# Antibody replacements against an archaeal elongation factor Tu-type domain-containing protein

The target was an elongation factor Tu-type domain-containing protein from Archaea.

Target sequence: MVYPGRLLYLKDHTFRAKGPAIVGMRVVAGRVHIGQRIMKLDGTPVGQIKSLRTRDSEDVKQGVEGDELAVAVRGPTVGRHIEELDEFYVDVPESHAKRLKNIELDSKEQEILDELIKLHRKENHFWGR

Starting antibody Fv, numbered sequentially along each chain: VH: QVQLVQSGAEVKKPGSSVKVSCKASGYTFDLYHIHWVRQAPGQGLEWIGWIAPLDNKTEYNEKFKGKATITADESTNTAYMELSSLRSEDTAVYYCARADFGRTLDYWGQGTLVTVSS VL: DIQMTQSPSTLSASVGDRVTITCRSSQSLLLSDGENYLEWYQQKPGKAPKLLIYKASNLESGVPARFSGSGSGTEFTLTISSLQPDDFATYYCFQSLKKPYTFGQGTKVEVK

The predicted pose of the binder on its target:
């Protein structure tokens, strides 16, 4: 199940600009997992998370609110597609968004899900129904 | 444990150059910037620049552009700083330091004294 | 360039005293991410600086709890609640918001 998440690209946390981009992010709300896609807060697709590492250089599969992680993202180039202080949503697949309607989310997770549904419905009016 | 070990003290003549090394151990070298900071005798601390070792991307204090060149060798977990066209005012202790997530300059090398004299 | 001014330049104190050091920046160090990009370092003669406080108020791991940092924007304070013999040193504030990153001129805490 892909849960909602919101990420902040931290200042001075650019480790590699591309191929993949490796940058430091804070999980501002919700959660994030390897393999998930992320998008900008306006819905612009960014890329796919390939790895997550703690500041102690341990590979982890998931990040939760408050975590600061080195995030490898395939797709974007720093300075062209993303830059410091950008924020992102975890892009919840439509099938998961439908199932999440039947799950009690915290208020921050619900807010993100509502925004994702709104954003996706700009392209598909029935998205998540 | 995190450790930054710098090369030994240098005595140089004006007009020459010096290359100071900073060997890192105890962490993933690629995921942290290395900064260089100097301290002239009896003086405070002055930021020179940093390097992101994975990309070899650098940023410099404009004061040190053309004076300092920062590089890194990922295969040896070592950062370098070369000072060119040395003058007496370049006499200082030069430190390397690691920048961590949410903490700036959390581990420092022991310092390298560079003395420039005739 | 952001100028960092510490006060006082030298401070004479006795063991057990409460010590307060002020750092003032010429520009706000508060960024839109909600963080103040201000650190405090301790340096003893012949040794490298040691990180005490990061992002204005967070105590670095392994630093004694008698050290604390406070402030936001342009004015910041390092406090030592009860000075110990190991605390006689020079203290520097450092801004990492805008290049070139800059240190304060230092505050020497010495035996009264």
């Amino acid at each position: 199940m892909v849960y909602p998440g919101r990420l902040l690209y931290l200042k001075d946390h650019t480790f590699r600009a591309k191929g993949p981009a490796i940058v430091g992010m804070r999980v501002v709300a919700g959660r994030v997992h390897i393999g998930q896609r992320i998008m900008k807060l306006d819905g612009t697709p960014v890329g796919q998370i390939k790895s997550l590492r703690t500041r102690d250089s341990e590979d982890v599969k998931q990040g939760v609110e408050g975590d600061e992680l080195a995030v490898a993202v395939r797709g974007p180039t720093v300075g062209r597609h993303i830059e410091e202080l950008d924020e992102f949503y975890v892009d919840v697949p439509e099938s998961h968004a439908k199932r999440l309607k039947n799950i009690e989310l915290d208020s921050k997770e619900q807010e993100i899900l509502d925004e994702l549904i709104k954003l996706h419905r700009k392209e598909n009016h029935f998205w998540g129904r | 444990q995190v450790q930054l070990v710098q090369s030994g003290a240098e005595v140089k003549k004006p007009g020459s150059s010096v290359k100071v090394s900073c060997k890192a151990s105890g962490y993933t070298f690629d995921l942290y910037h290395i900064h260089w900071v100097r301290q002239a005798p009896g003086q405070g601390l002055e930021w020179i620049g940093w390097i992101a070792p994975l990309d070899n991307k650098t940023e410099y204090n404009e004061k040190f552009k053309g004076k300092a060149t920062i590089t890194a060798d990922e295969s040896t977990n070592t950062a370098y700083m070369e000072l060119s066209s040395l003058r007496s005012e370049d006499t200082a202790v030069y430190y390397c330091a690691r920048a961590d997530f949410g903490r700036t300059l959390d581990y420092w090398g022991q310092g390298t004294l560079v003395t420039v004299s005739s | 360039d952001i100028q960092m001014t510490q006060s006082p330049s030298t401070l004479s104190a006795s063991v057990g005293d409460r010590v307060t050091i002020t750092c003032r920046s010429s520009q706000s160090l508060l960024l839109s991410d909600g963080e103040n990009y201000l650190e405090w370092y301790q340096q003893k003669p012949g040794k490298a600086p040691k990180l005490l406080i990061y992002k204005a108020s967070n105590l670095e791991s392994g630093v004694p709890a008698r050290f604390s940092g406070s402030g936001s924007g342009t004015e910041f304070t390092l406090t030592i609640s009860s000075l110990q013999p190991d605390d006689f040193a020079t203290y520097y504030c450092f801004q990492s918001l805008k290049k070139p990153y800059t240190f304060g001129q230092g505050t020497k805490v010495e035996v009264k």

All structures and binding effects described here were computed rather than measured.

## 1. VH R103G and VL Y37F

VH R103, in CDR-H3, lay near the like charge of target R55, and VL Y37, in CDR-L1, packed against target K11. With VH R103G and VL Y37F, the binder was expected to bind far less tightly than its parent, the starting design. No reliable pose emerged, so any benefit of removing the repulsion could not be judged.

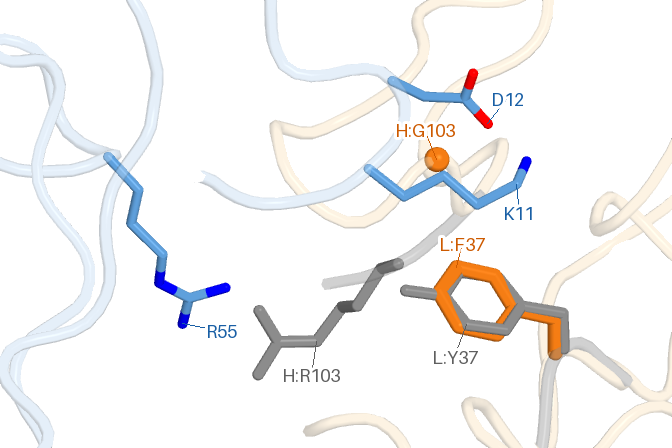
VH R103G and VL Y37F on the parent's pose, with old side chains gray, new ones orange, and target K11, D12 and R55 blue. Dashes in these pictures mark polar contacts in a single prediction; the text goes by what most predictions agree on, which may be fewer bonds.

## 2. VL N36Y and Y37F

VL N36Y altered a CDR-L1 residue with no steady target contact, while VL Y37F removed the hydroxyl from the ring against target K11. The predicted binding outlook was strongly negative. The complex could not be modelled confidently, and suspicion fell on Y37F, common to both variants so far.

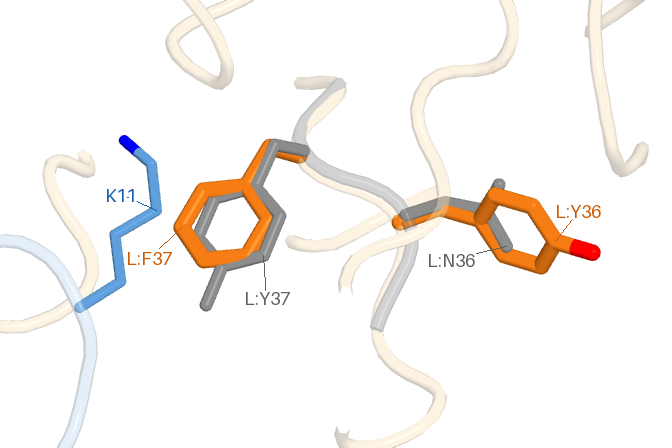
VL N36Y and Y37F on the parent's pose, with target K11.

## 3. VH G102Y

VH G102Y added a ring in CDR-H3 where glycine had only grazed target H13 and E68. The modelled interaction lost much strength against the parent. Although the tyrosine packed on target E68 and VH F101 gained a backbone hydrogen bond to target H13, the loop may have needed glycine's flexibility.

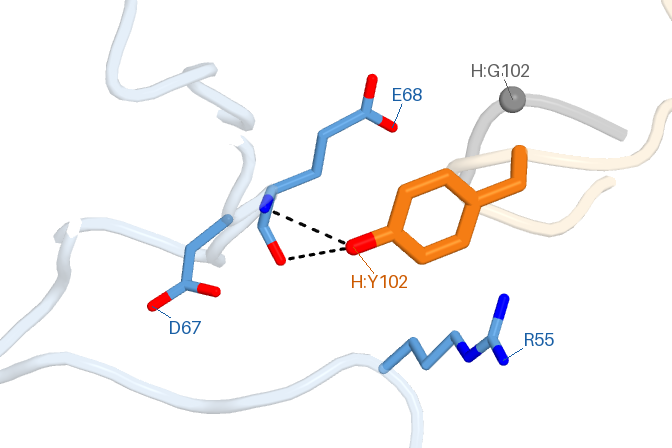
VH G102Y with target R55, D67 and E68.

## 4. VH T28F and VL D33N

VH T28, in CDR-H1, hydrogen-bonded to target S57, and VL D33, in CDR-L1, rested on target L85. With VH T28F and VL D33N, much weaker binding was expected. The pose was uncertain; the loss of either the hydroxyl or the charge could have contributed.

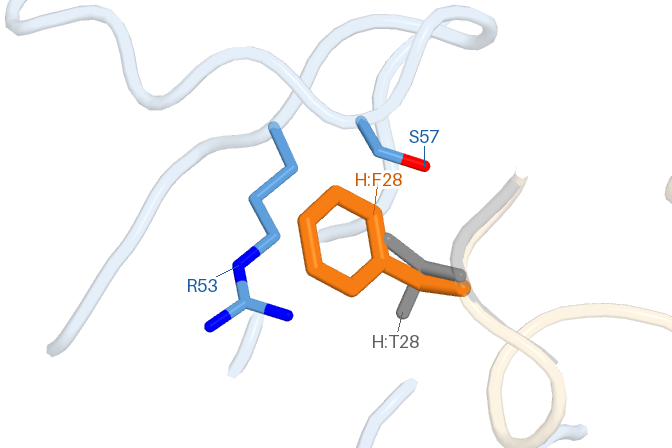
VH T28F on the parent's pose, with target R53 and S57.

## 5. VH L54Y and F101K

VH L54, in CDR-H2, packed on target F15 and R16, while VH F101, in CDR-H3, nestled among target H13, F15, R55, E68, L69 and A70. For VH L54Y with F101K, the computed outlook was very poor. No dependable pose was found. Lysine plausibly suited the partly nonpolar pocket badly, though its effect was not isolated.

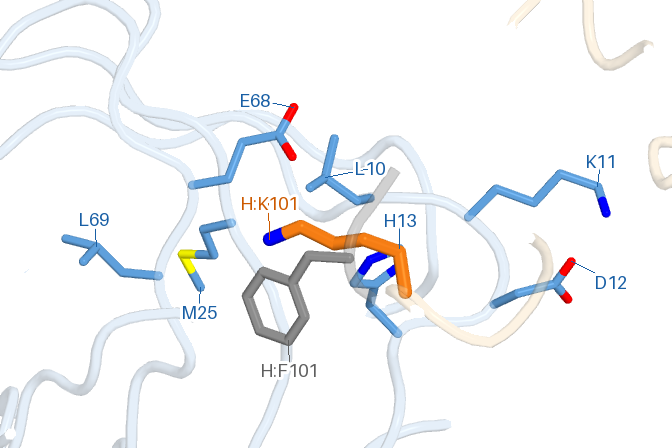
VH F101K on the parent's pose, with target residues including H13, E68 and L69.

## 6. VL Y37F

VL Y37F alone tested the tyrosine lying against target K11. The predicted interaction was far weaker than the parent's, and no confident pose remained. The hydroxyl therefore seemed important, although the packing contact did not explain why. This replacement could by itself have accounted for variants 1 and 2.

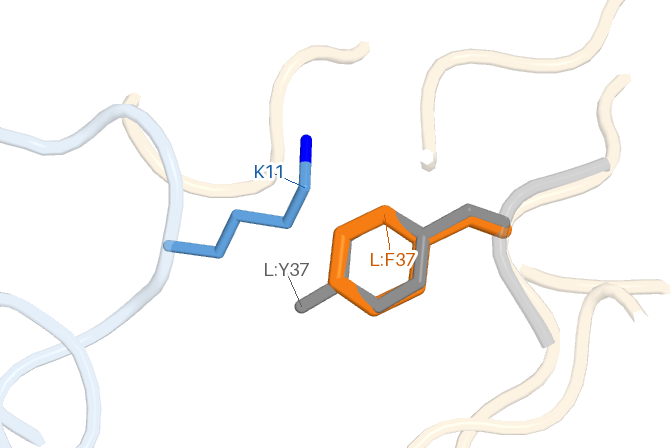
VL Y37F on the parent's pose, with target K11.

## 7. VH F101W

VH F101W enlarged the ring held among target H13, F15, R55, E68, L69 and A70. The binder was expected to bind more tightly, and this variant became the parent. Tryptophan kept the same neighbours and probably filled the pocket more completely, outweighing a lost salt bridge between VL E35 and target R26.

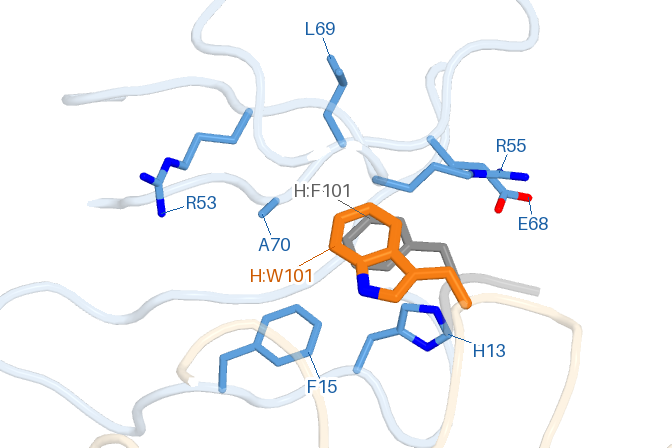
VH F101W with target residues including H13, F15, R55 and L69.

## 8. VH L54Y and W101Q

VH L54Y replaced the leucine on target F15 and R16, and VH W101Q replaced the pocket's tryptophan. The predicted outlook was sharply negative, with no trustworthy pose. Glutamine presumably could not supply the ring's broad packing surface, but L54Y again confounded the comparison.

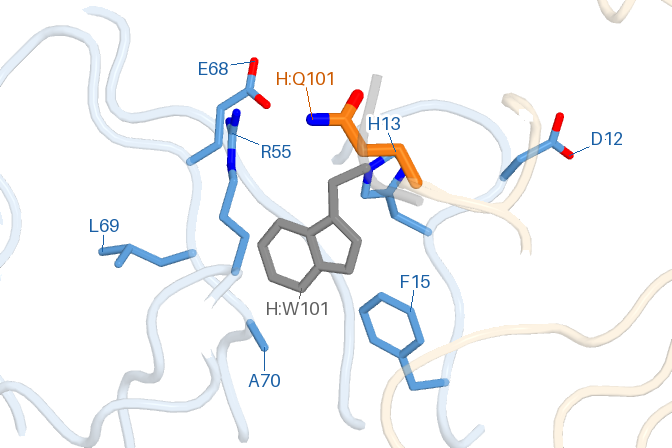
VH W101Q on the parent's pose, with target residues including H13, F15 and R55.

## 9. VL S32H and Y37R

In CDR-L1, VL S32H altered a residue skimming target L85, and VL Y37R replaced the ring on target K11. The modelled interaction weakened greatly, and its geometry was uncertain. Arginine may have repelled the lysine, though the histidine could also have interfered.

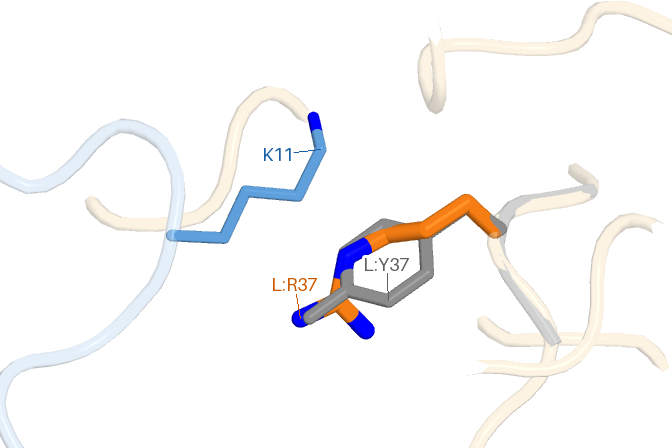
VL Y37R on the parent's pose, with target K11.

## 10. VH R103E

VH R103E reversed the positive charge near target R55. The binder was expected to bind less tightly. The glutamate lay against target D12, apparently exchanging one repulsion for another, and a new backbone hydrogen bond from VH G102 to target H13 did not compensate.

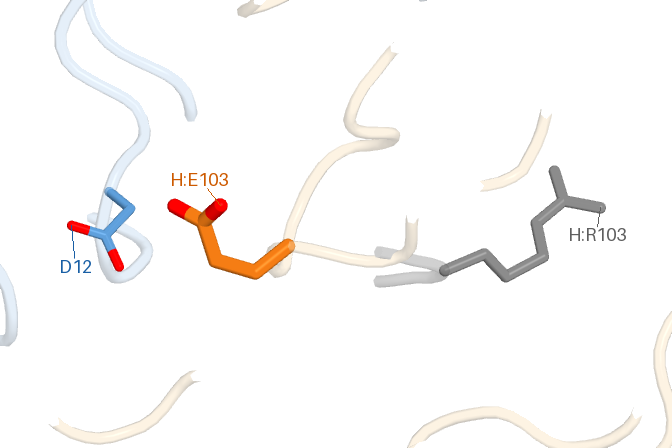
VH R103E with target D12, the parent overlaid on the variant's pose.

## 11. VH L54W

VH L54W enlarged the side chain resting on target F15 and R16. The computed binding outlook was strongly unfavorable. No reliable pose was obtained, suggesting little room for a bulky ring here, which would also fit both variants containing L54Y.

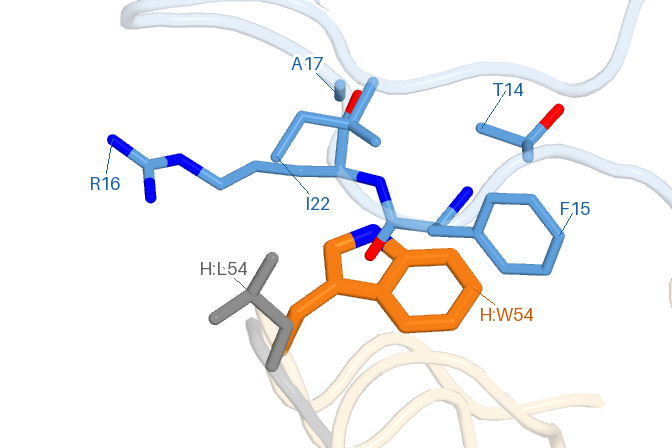
VH L54W on the parent's pose, with target residues including F15 and R16.

## 12. VH W101E and R103Q

VH W101E put an acid in place of the pocket's ring, and VH R103Q neutralized the charge near target R55. The predicted interaction lost much of the parent's strength, and the pose was doubtful. Lost packing and an acid near target E68 were plausible causes, though R103Q was not assessed separately.

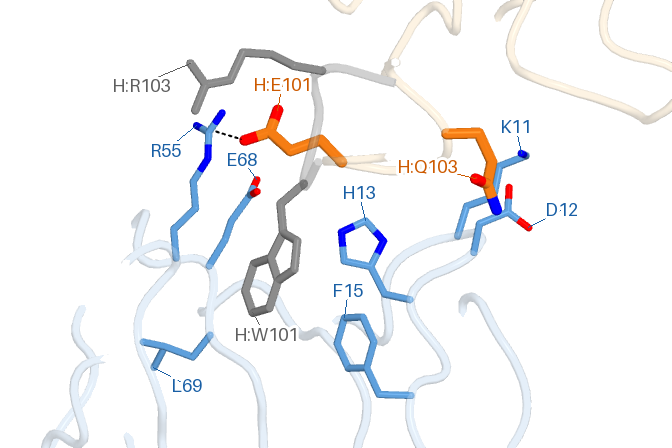
VH W101E and R103Q with target residues including H13, F15, R55 and E68.

## 13. VH H33Y and VL L97A

VH H33, in CDR-H1, hydrogen-bonded to the backbone of target T14, and VL L97, in CDR-L3, bonded through its own backbone to target K11. With VH H33Y and VL L97A, tighter binding was expected, and both were carried forward.

The tyrosine kept the T14 bond and added packing on target D12, whereas the alanine only brushed K11. Elsewhere, VH L31, VH W101 and VL D33 gained packing on target R55, G24 and L8, respectively, while VH T28 lost its bond to target S57 and VH L54 its contact with target R16. The interface seemed to have resettled, and neither replacement could be credited alone.

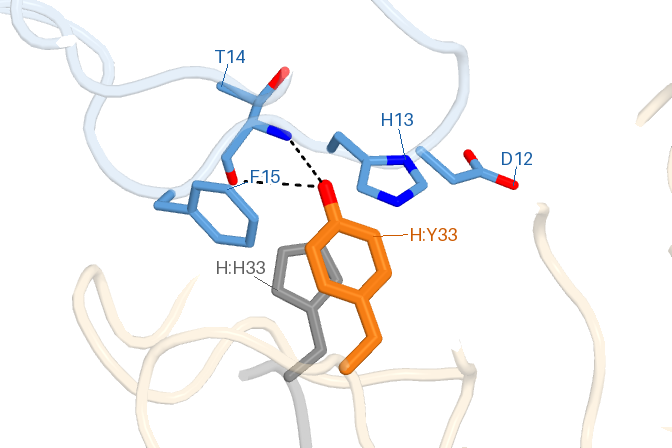
VH H33Y with target D12, H13, T14 and F15.

## 14. VH W101Y and VL D33V

VH W101Y shrank the ring in the pocket, now including target G24, and VL D33V replaced the aspartate on target L8 and L85. The predicted outlook was very unfavorable, without a credible pose. Tyrosine's hydroxyl may have suited the pocket poorly, or VL D33 may have mattered, since variant 4 had also removed it.

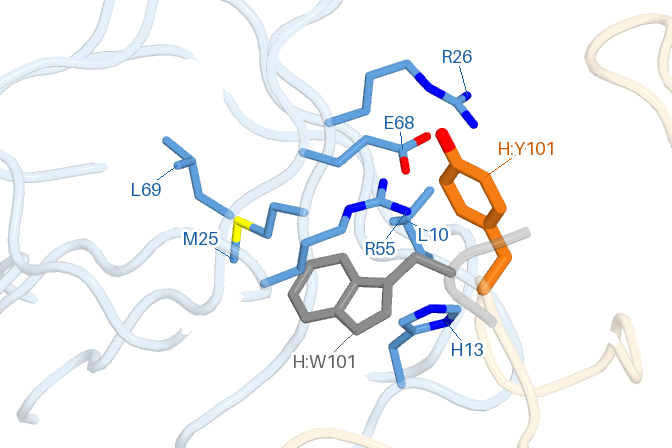
VH W101Y on the parent's pose, with target residues including H13, R55 and L69.

## 15. VH L31D

VH L31D introduced an acid in CDR-H1 where leucine packed on target F15, R55 and S57. The computed interaction fell far below the parent's, and no pose was convincing. Despite the nearby arginine, this site appeared to need nonpolar surface more than a complementary charge.

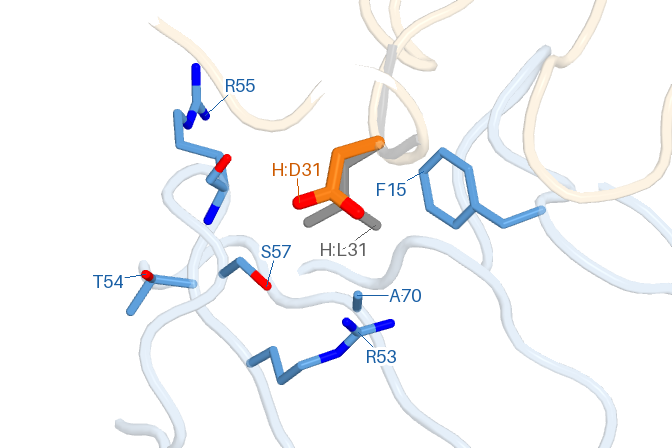
VH L31D on the parent's pose, with target residues including F15, R55 and S57.

## 16. VH A99Q and D100E

In CDR-H3, VH A99 made no steady target contact, and VH D100 formed a salt bridge with target R55. With VH A99Q and D100E, the binder was expected to bind more tightly, and both entered the parent. Glutamine reached the backbone of target D12 with a hydrogen bond, while glutamate preserved the bridge. The added bond or the acid's longer reach may have helped.

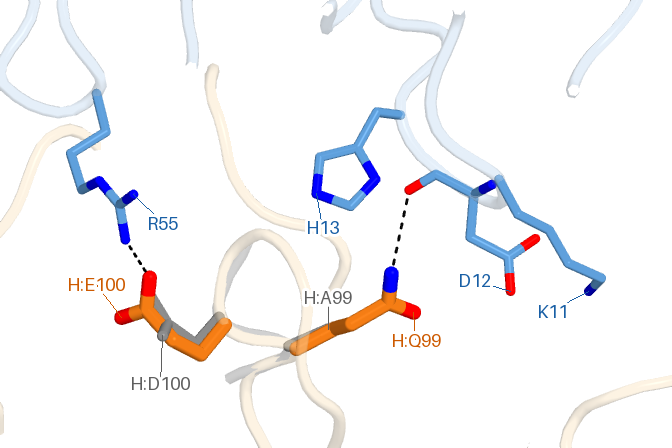
VH A99Q and D100E with target K11, D12, H13 and R55.

## 17. VL S32D and S96R

VL S32D altered the serine grazing target L85, and VL S96R changed a CDR-L3 residue whose backbone bonded to target K11. The predicted outlook was negative, so the parent was retained. Aspartate still barely reached L85, while arginine kept the backbone bond and formed a salt bridge with target D12. That gain was perhaps offset by VH R103 again approaching the like charge of target R55.

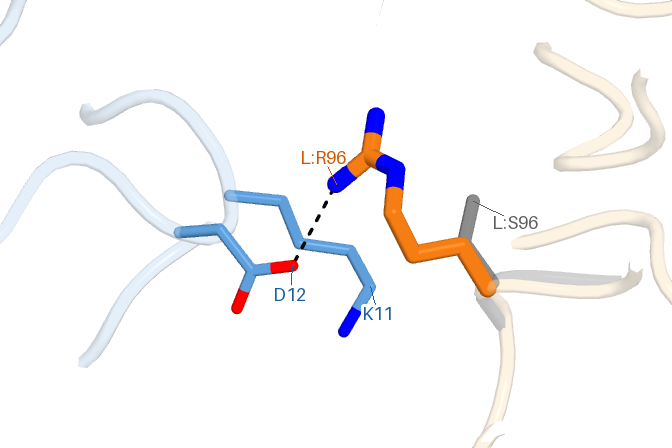
VL S96R with target K11 and D12.

## What the predictions favored

Variant 16 was the best design overall, carrying VH H33Y, A99Q, D100E and F101W with VL L97A. It had a confidently modelled interface and was predicted to bind far more tightly than the starting design.

Final sequence: VH: QVQLVQSGAEVKKPGSSVKVSCKASGYTFDLYYIHWVRQAPGQGLEWIGWIAPLDNKTEYNEKFKGKATITADESTNTAYMELSSLRSEDTAVYYCARQEWGRTLDYWGQGTLVTVSS VL: DIQMTQSPSTLSASVGDRVTITCRSSQSLLLSDGENYLEWYQQKPGKAPKLLIYKASNLESGVPARFSGSGSGTEFTLTISSLQPDDFATYYCFQSAKKPYTFGQGTKVEVK

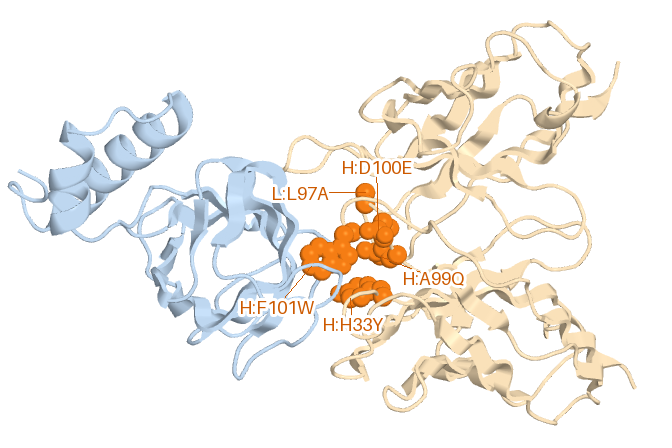
The final complex, with the target pale blue, the binder pale orange and side chains differing from the start as orange spheres.

The predictions favored a large aromatic at VH 101, best of all tryptophan, among target L10, H13, F15, G24, R55, E68, L69 and A70. Leucines at VH 31 and 54 covered target F15, and an acid at VH 100 paired with target R55. The target loop from K11 to T14 suited hydrogen-bonding partners and tyrosine rings: VH Y33 and Q99, and VL Y37, S96 and Y101. VL L31 and D33 covered target L85.

The predictions disfavored phenylalanine at VL 37, an acid at VH 31 or 103, and bulky rings at VH 54 or 102. Polar or charged residues at VH 101 also fared poorly, although they were only tried alongside other replacements.